# Antibody side chains at the surface of a DUF3168 protein

The antibody studied here covers a mixed surface on a DUF3168 domain-containing protein: the target's N-terminus and first helix, a second helix with the loop that follows it, and neighbouring strands. Hydrophobic side chains lie among polar and charged ones.

Target sequence: MFNRETLHKILKEIIGNDNVYFQPPESAKLKYPCIIYSRDDILNEYGNNTVYNQYCAFLITVIDHDPDSEIVYKVSQLPMCNFDRHFTSDGLNHDTFTLYI

Starting antibody, heavy and light variable domains: VH: QVQLVQSGAEVKKPGASVKVSCKAFGYTFTGFNVHWVRQAPGQGLEWVGWINTYSGWSNYAQKFQGRVTMTRDTSISTAYMELSRLRSDDTAVYYCARFEWRIIGFDIWGQGTMVTVSS VL: DIQMTQSPSSVSASVGDRVTIACRASESIYNLLNWYQQRPGKAPQLLIYAASNLQSGVPSRFSGSGSGTDFTLTINSLQPEDFATYYCQQSLFYPLTFGGGTKLEIK

Computed backbone of the complex, before any changes:
């Protein structure tokens, strides 16, 4: 369907800036709001589909000060993007999703 | 062999509700989301919303929010769409469709259910 | 919401003709566009996904092209069974939206 480079472009369009980080090192100084994403090796959407034979599952985390983040909403509107969980850390909202390509 | 079979045509008065069923055959029902798409007579296709058949989560187009409810019964591989407070402009054929994630679209469609709302 | 515009709204053609149908998205949808065929009185059927991939069982006279905002469905050597209405559909964001349709009529 589409590849990681296309996903990166889509995420940049959603957030409207360059704060999209693919698998950043732990030492990275992140600028907020941001989207972090990484390759996820776990086949997991048990609630929507049977176990996938798919090669690329991505874990996407939106980090935003705004608890009513428009970024979170827009990411949630991507088909095949499944919301996982929300939590707060150091005053920042984290919303995680799994996306398959 | 893979198919979606919908309930029969309905005639309703304004203000009533209608519940359309969509039964899956030939595939694992909980493995695919079901979407609903309607088509008013002589008109194009309009997306209504979807349900996750495994979890029961649903998402609706804004214009139907508050009037539509999508449910499913996994024991009989059946999805349902209920539309309340019917108006004459809800007259349409209502389709269920299987969402295929690889195409990000609808690879199997039900035959459609005509819902007529007349006073 | 992403608006999908199809043109023409109808076209008359003869068996054997080549027909081209256009679809335009209001913003870039990359290659995330599907084409459906709907014969009179029938449910839609998937023809093409991801702009250019033929669904299994679709005759090779159908082809799709385009990316970004401008997309085309082409039917080479039109057959009697191809007289139908064709819809494009964007698959980038919910709400999923369809073009207004193109009715292909026999001349």
């Amino acid at each position: 369907m589409f590849n990681r480079e296309t996903l990166h472009k889509i995420l940049k369009e959603i957030i409207g800036n360059d704060n999209v980080y693919f698998q950043p090192p732990e030492s990275a100084k992140l600028k907020y709001p941001c989207i972090i994403y990484s390759r996820d090796d776990i086949l997991n959407e048990y609630g929507n589909n049977t176990v996938y034979n798919q090669y690329c599952a991505f874990l996407i985390t939106v980090i935003d000060h705004d608890p009513d983040s428009e970024i979170v909403y827009k990411v949630s509107q991507l088909p095949m993007c499944n919301f996982d969980r929300h939590f707060t850390s150091d005053g920042l909202n984290h919303d995680t999703f799994t996306l398959y390509i | 062999q893979v198919q979606l079979v919908q309930s029969g045509a309905e005639v309703k008065k304004p203000g009533a509700s209608v519940k359309v069923s969509c039964k899956a055959f030939g595939y694992t029902f909980t493995g695919f989301n079901v979407h609903w798409v309607r088509q008013a007579p002589g008109q194009g296709l309009e997306w209504v919303g979807w349900i996750n058949t495994y979890s029961g989560w649903s998402n609706y187009a804004q214009k139907f929010q508050g009037r539509v409810t999508m449910t499913r019964d996994t024991s009989i591989s059946t999805a349902y769409m209920e539309l309340s407070r019917l108006r004459s402009d809800d007259t349409a054929v209502y389709y269920c469709a299987r969402f295929e994630w690889r195409i990000i679209g609808f690879d199997i469609w039900g035959q459609g259910t005509m819902v007529t709302v007349s006073s | 919401d992403i608006q999908m515009t199809q043109s023409p709204s109808s076209v008359s053609a003869s068996v054997g003709d080549r027909v081209t149908i256009a679809c335009r998205a209001s913003e870039s949808i990359y290659n995330l566009l599907n084409w459906y065929q709907q014969r009179p009185g029938k449910a839609p059927q998937l023809l093409i996904y991801a702009a250019s991939n033929l669904q299994s069982g679709v005759p090779s006279r159908f082809s799709g092209s385009g990316s970004g905002t401008d997309f085309t469905l082409t039917i080479n050597s039109l057959q009697p069974e191809d007289f139908a209405t064709y819809y494009c559909q964007q698959s980038l964001f919910y709400p999923l939206t369809f073009g207004g349709g193109t009715k292909l009529e026999i001349k």

All structures and binding outcomes here are computed predictions, not measurements. Numbering runs sequentially along each chain, and antibody residues are labelled heavy or light. Each mutant is made from, and compared with, the working design, which is initially the starting antibody.

## 1. Heavy W101Q

Heavy W101, in CDR-H3, rests against target Y100 and I101. With glutamine here the antibody is predicted to bind better, and it becomes the working design.

The pose shifts. Heavy Q101 touches target M80 and Y100 and hydrogen-bonds to target N82 and the backbone of M80 and T98. Its amide can both donate and accept hydrogen bonds, which probably suits this exposed backbone better than a bulky indole does.

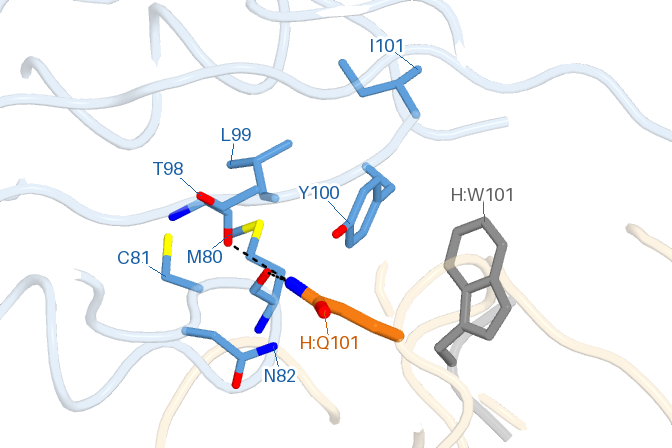
Heavy W101Q, with the old side chain in gray, the new one in orange, and target residues including M80, N82, T98 and Y100 in blue. These views use one predicted model apiece and draw its polar contacts as dashes; some don't hold up in repeat predictions, and the text doesn't count them.

## 2. Light Y30D and light N31R

In CDR-L1, light Y30 lies on target T6 and I10 and hydrogen-bonds to E13, while light N31 grazes target M1 and F2. The pair is predicted to weaken binding greatly and is dropped.

Light D30 keeps only target T6, and light R31 touches target M1. Losing the ring and bringing a negative charge near target E13 are plausible costs, although the arginine may contribute.

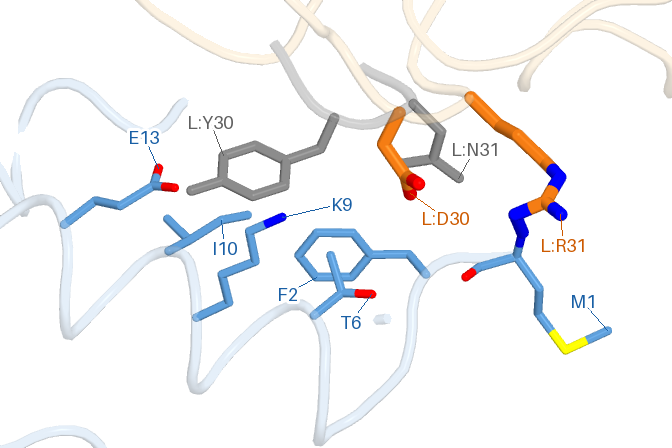
Light Y30D and N31R beside target M1, T6, I10 and E13.

## 3. Heavy N33Q and light L32F

Heavy N33, in CDR-H1, scarcely reaches target N82, and light L32, in CDR-L1, sits against target F2. Predicted binding is about the same, so the working design stands.

Heavy Q33 remains marginal. Light F32 adds target I10 and M80, but light L92 loses target I10, so the ring may largely trade one contact for another.

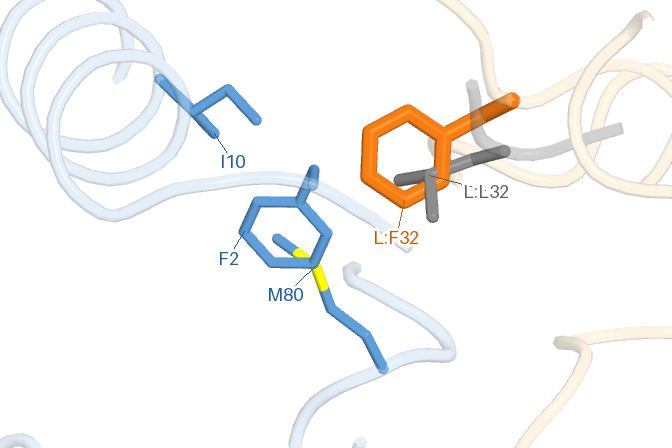
Light L32F with target F2, I10 and M80.

## 4. Heavy F99V and light N31D

Heavy F99, in CDR-H3, presses on target P79, and light N31 brushes target M1 and F2. This mutant is predicted to bind worse and is set aside.

In a shifted pose, light D31 hydrogen-bonds to the backbone of target M1, but heavy V99 makes no lasting contact and light L96 leaves target P79. Valine is probably too short to cover the proline.

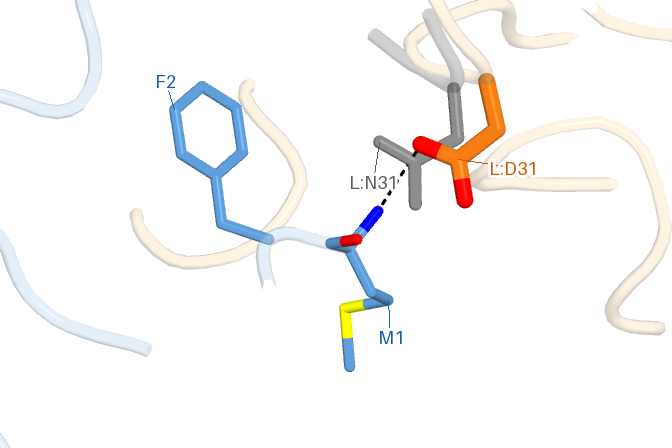
Light N31D next to target M1 and F2.

## 5. Heavy F99T and light L92T

Heavy F99 covers target P79, and light L92, in CDR-L3, meets target I10. With threonine at both sites the antibody is predicted to bind far more weakly, and neither is kept.

No reliable arrangement of the complex emerges. Shrinking two hydrophobic contact residues may remove too much nonpolar surface.

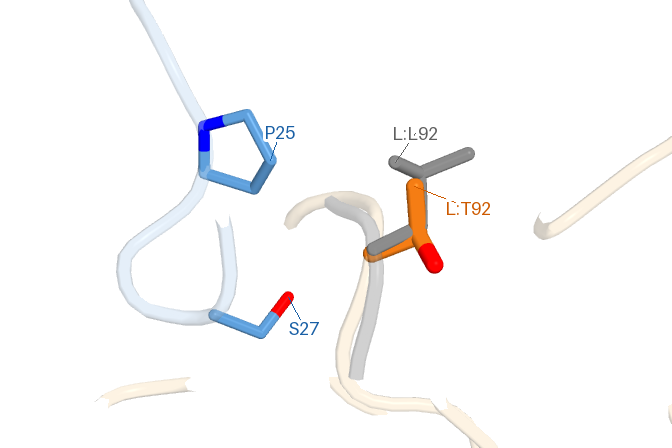
Light L92T with target P25 and S27, the working design overlaid on the mutant's pose.

## 6. Heavy F99L and heavy R102D

Within CDR-H3, heavy F99 touches target P79 and heavy R102 lies against target Y55 and Y100. The mutant is predicted to bind far worse and is discarded.

Its placement is too uncertain to read contacts from. Leucine lacks the flat ring, and aspartate lacks arginine's reach and favourable charge for aromatic faces; either loss could matter.

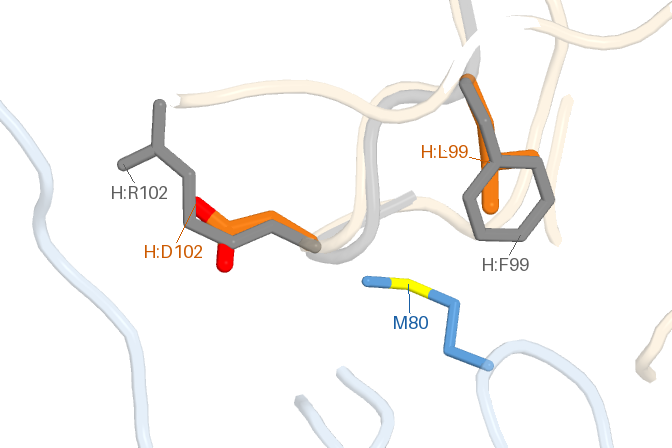
Heavy F99L and R102D with target M80, the working design overlaid on the mutant's pose.

## 7. Light S91D and light F93Y

In CDR-L3, light S91 skims target P79, while light F93 nestles against target I14, Q77 and L78. These mutations are predicted to weaken binding sharply and are not retained.

The modelled complex is unreliable. Burying a carboxylate or an added hydroxyl against this mostly nonpolar patch may be costly.

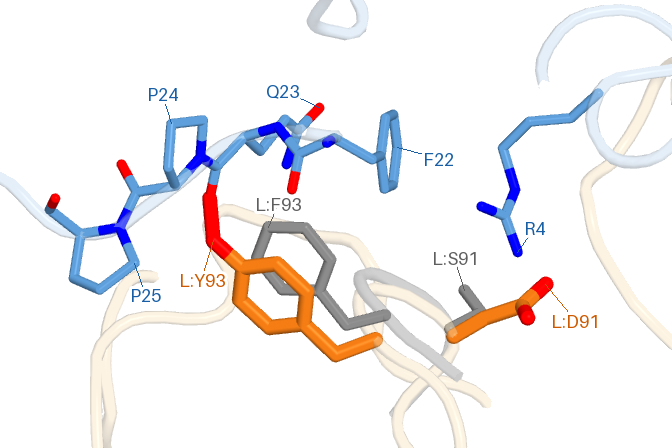
Light S91D and F93Y with target R4 and F22 through P25, the working design overlaid on the mutant's pose.

## 8. Light F93Q and light Y94W

Light F93 contacts target I14, Q77 and L78. Its neighbour, light Y94, lies on target Q77 and P79 and shares a backbone hydrogen bond with that glutamine. The mutant is predicted to bind more weakly, leaving the working design unchanged.

Light Q93 only grazes the target, and light W94 keeps the packing without the hydrogen bond. Heavy F99 also loses target P79. Together these changes suggest a looser fit around the target loop.

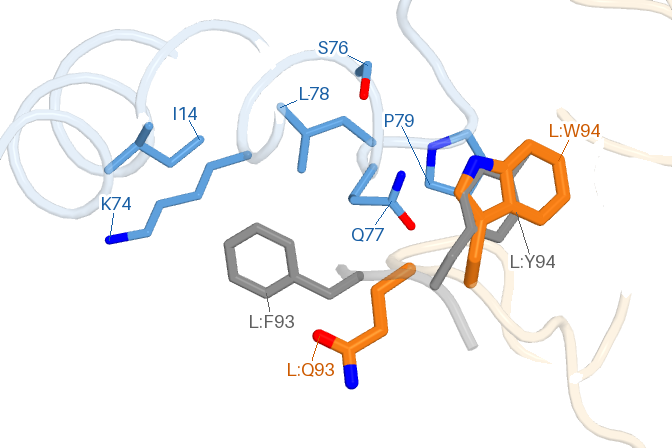
Light F93Q and Y94W with target I14, Q77, L78 and P79.

## 9. Light L32W and light L96Q

Light L32 touches target F2, and light L96, in CDR-L3, touches target P79. Predicted binding is far worse, so both leucines stay.

The mutant finds no dependable pose. Phenylalanine is tolerated at light 32, but tryptophan may be too large, or glutamine too polar beside the target proline.

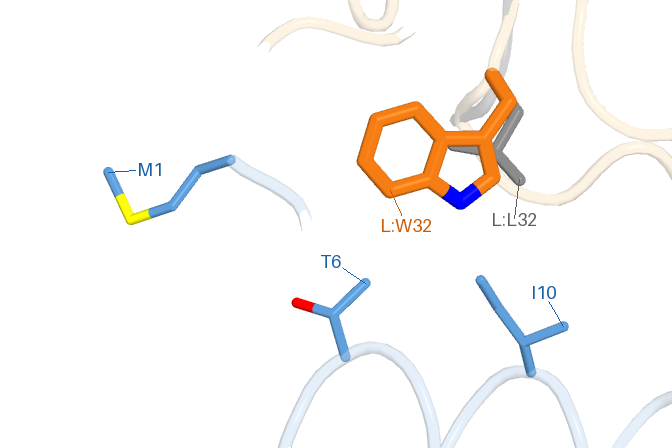
Light L32W with target M1, T6 and I10, the working design overlaid on the mutant's pose.

## 10. Light L92Y and light F93N

Light L92 meets target I10, and light F93 covers target I14, Q77 and L78. The antibody is predicted to bind much more weakly, and the pair is rejected.

New contacts cannot be assigned with confidence. Small, polar asparagine is probably a poor substitute for the phenyl ring, and tyrosine may crowd the target helix.

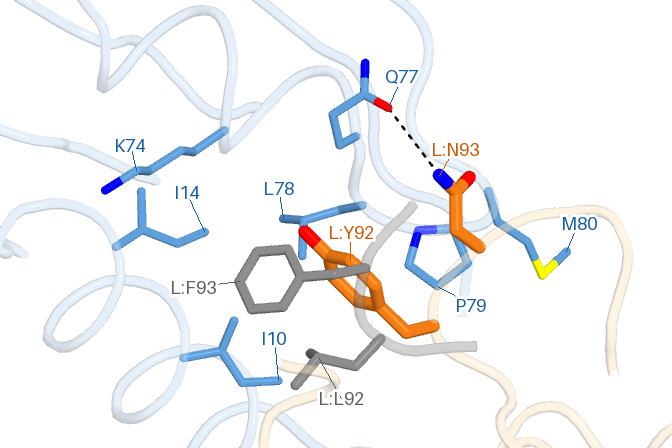
Light L92Y and F93N with target I10, I14, Q77 and L78.

## 11. Light S91A and light L92K

Light S91 makes only glancing contact with target P79, and light L92 rests on target I10. This mutant is predicted to bind more tightly and becomes the working design.

Light K92 forms a salt bridge with target E13, while light A91 brushes target P79 and M80. The charge pair is a likely benefit, though the alanine's share is unknown. The gain comes despite light E27 approaching the similarly charged target E13, and heavy Q101 losing its bond to target T98.

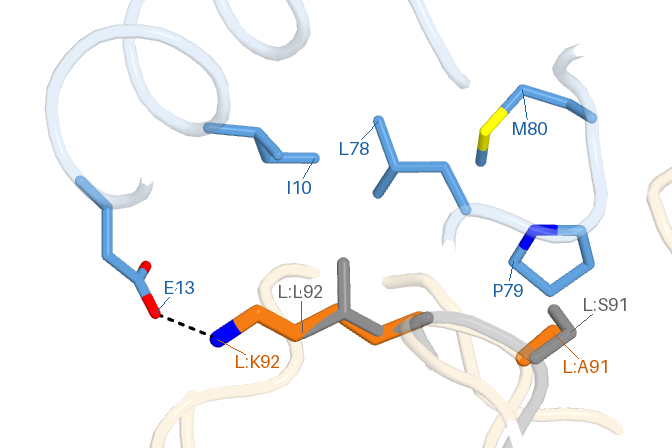
Light S91A and L92K with target I10, E13, P79 and M80.

## 12. Light A91R and light F93I

Light A91 sits at the edge of target P79 and M80, and light F93 lies on target I14, Q77 and L78. The mutations are predicted to weaken binding greatly and are left behind.

The antibody shifts. Light R91 hardly engages, light I93 keeps only target Q77, and both heavy F99 and light L96 lose target P79. Arginine may not fit here, and isoleucine may span too little of the patch.

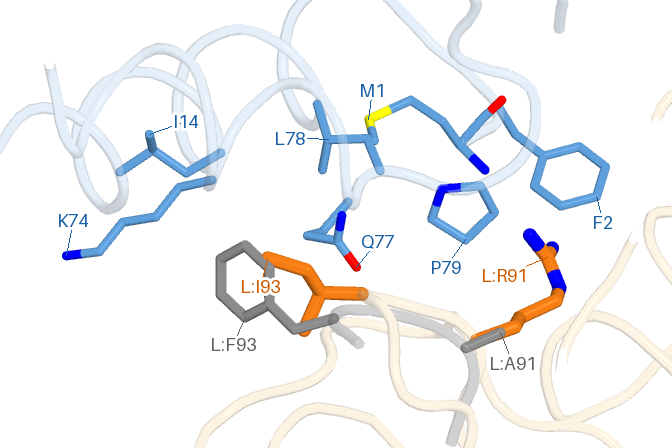
Light A91R and F93I with target M1, I14, Q77 and P79.

## 13. Heavy S58T and heavy F106L

Neither heavy S58, in CDR-H2, nor heavy F106, in CDR-H3, consistently touches the target. The mutant is predicted to bind better, and both mutations join the working design.

The new side chains also lack steady contacts. Elsewhere, heavy N59 hydrogen-bonds to target Q77, heavy Q101 regains the backbone of target T98, and heavy I104 reaches target P79. Direct contacts do not explain the result; a subtle repositioning of the loops might.

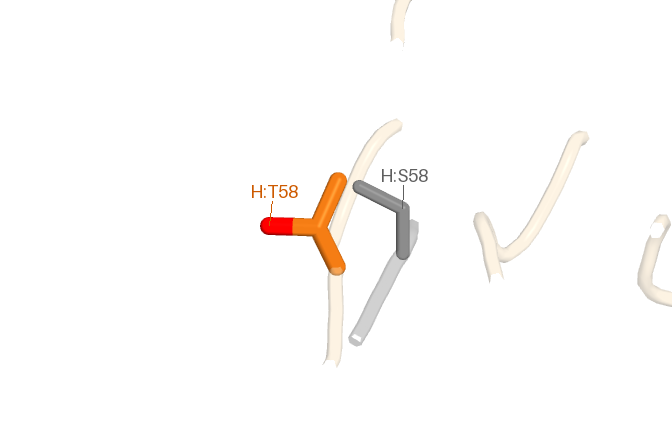
Heavy S58T, with no target residue near enough to be drawn.

## 14. Heavy I104M and light A91W

Heavy I104, in CDR-H3, leans on target P79 and M80, while light A91 just reaches target P79. This combination is predicted to bind far worse and is not adopted.

Light W91 now occupies target P79, and heavy M104 moves to target F2. In the altered pose, heavy F99 loses the proline, and hydrogen bonds to target Q77 and M80 disappear. The large indole may push the heavy chain out of register.

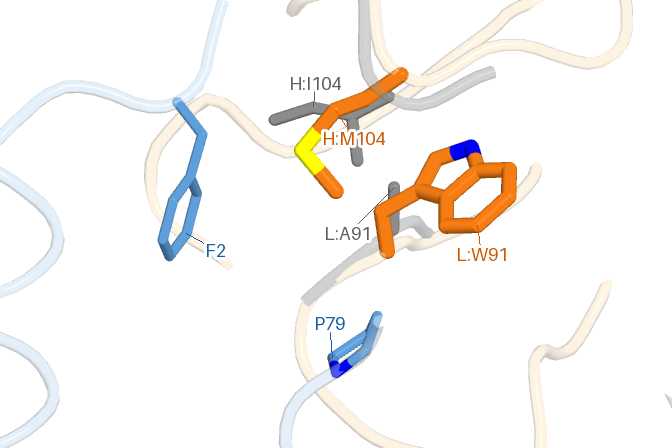
Heavy I104M and light A91W with target F2 and P79, the working design overlaid on the mutant's pose.

## 15. Heavy F99Y and light Y30P

Heavy F99 contacts target P79. Light Y30 lies along target T6, K9 and I10 and hydrogen-bonds to E13. The pair is predicted to weaken binding and is dropped.

Heavy Y99 keeps target P79 and adds a hydrogen bond to its backbone, but light P30 reaches only target T6. The lost helix contacts probably outweigh anything the new hydroxyl offers.

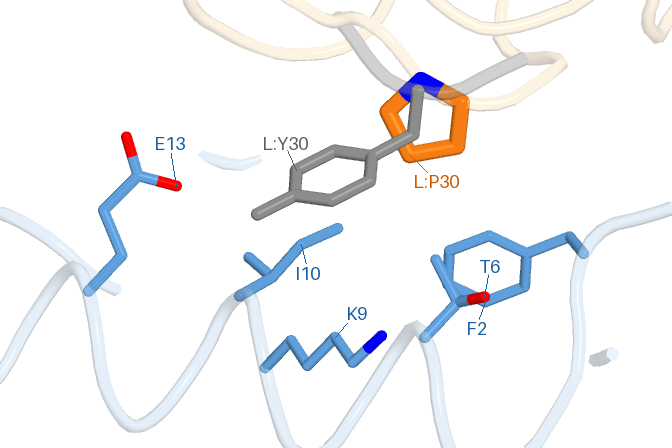
Light Y30P with target T6, K9, I10 and E13.

## The final design

The best design overall is mutant 13, which carries heavy S58T, W101Q and F106L with light S91A and L92K. It is predicted to bind far better than the starting antibody, with a confidently modelled interface.

Final sequence: VH: QVQLVQSGAEVKKPGASVKVSCKAFGYTFTGFNVHWVRQAPGQGLEWVGWINTYSGWTNYAQKFQGRVTMTRDTSISTAYMELSRLRSDDTAVYYCARFEQRIIGLDIWGQGTMVTVSS VL: DIQMTQSPSSVSASVGDRVTIACRASESIYNLLNWYQQRPGKAPQLLIYAASNLQSGVPSRFSGSGSGTDFTLTINSLQPEDFATYYCQQAKFYPLTFGGGTKLEIK

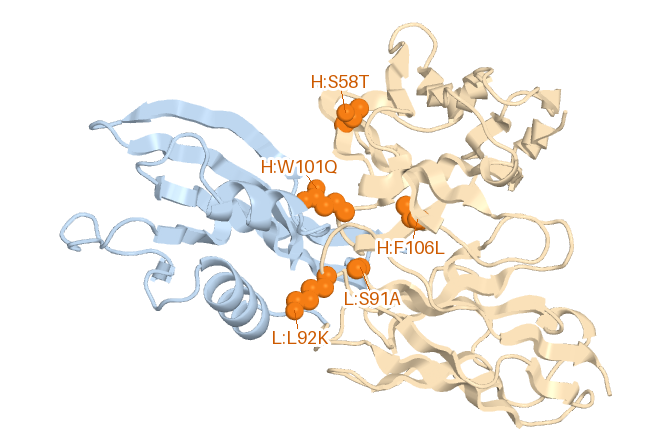
The final complex, with the target in pale blue, the antibody in pale orange, and side chains that differ from the start as orange spheres.

## What this target wants

The predictions favor a hydrophobic collar around target P79, formed by heavy F99 and I104 with light Y94 and L96. Beside it, they favor glutamine at heavy 101 to hydrogen-bond with the backbone of target M80 and T98, while the long heavy R102 lies against target Y55 and Y100.

Along the target helices, the favored arrangement is tyrosine at light 30, phenylalanine at light 93, and lysine at light 92 paired with target E13. Light 91 appears to need a small, uncharged side chain.

The predictions argue against bulk or charge at light 91, replacing light F93, and removing the rings at heavy 99 or light 30. Only heavy W101Q is tested alone, so the other preferences are inferences from paired mutations and their contacts.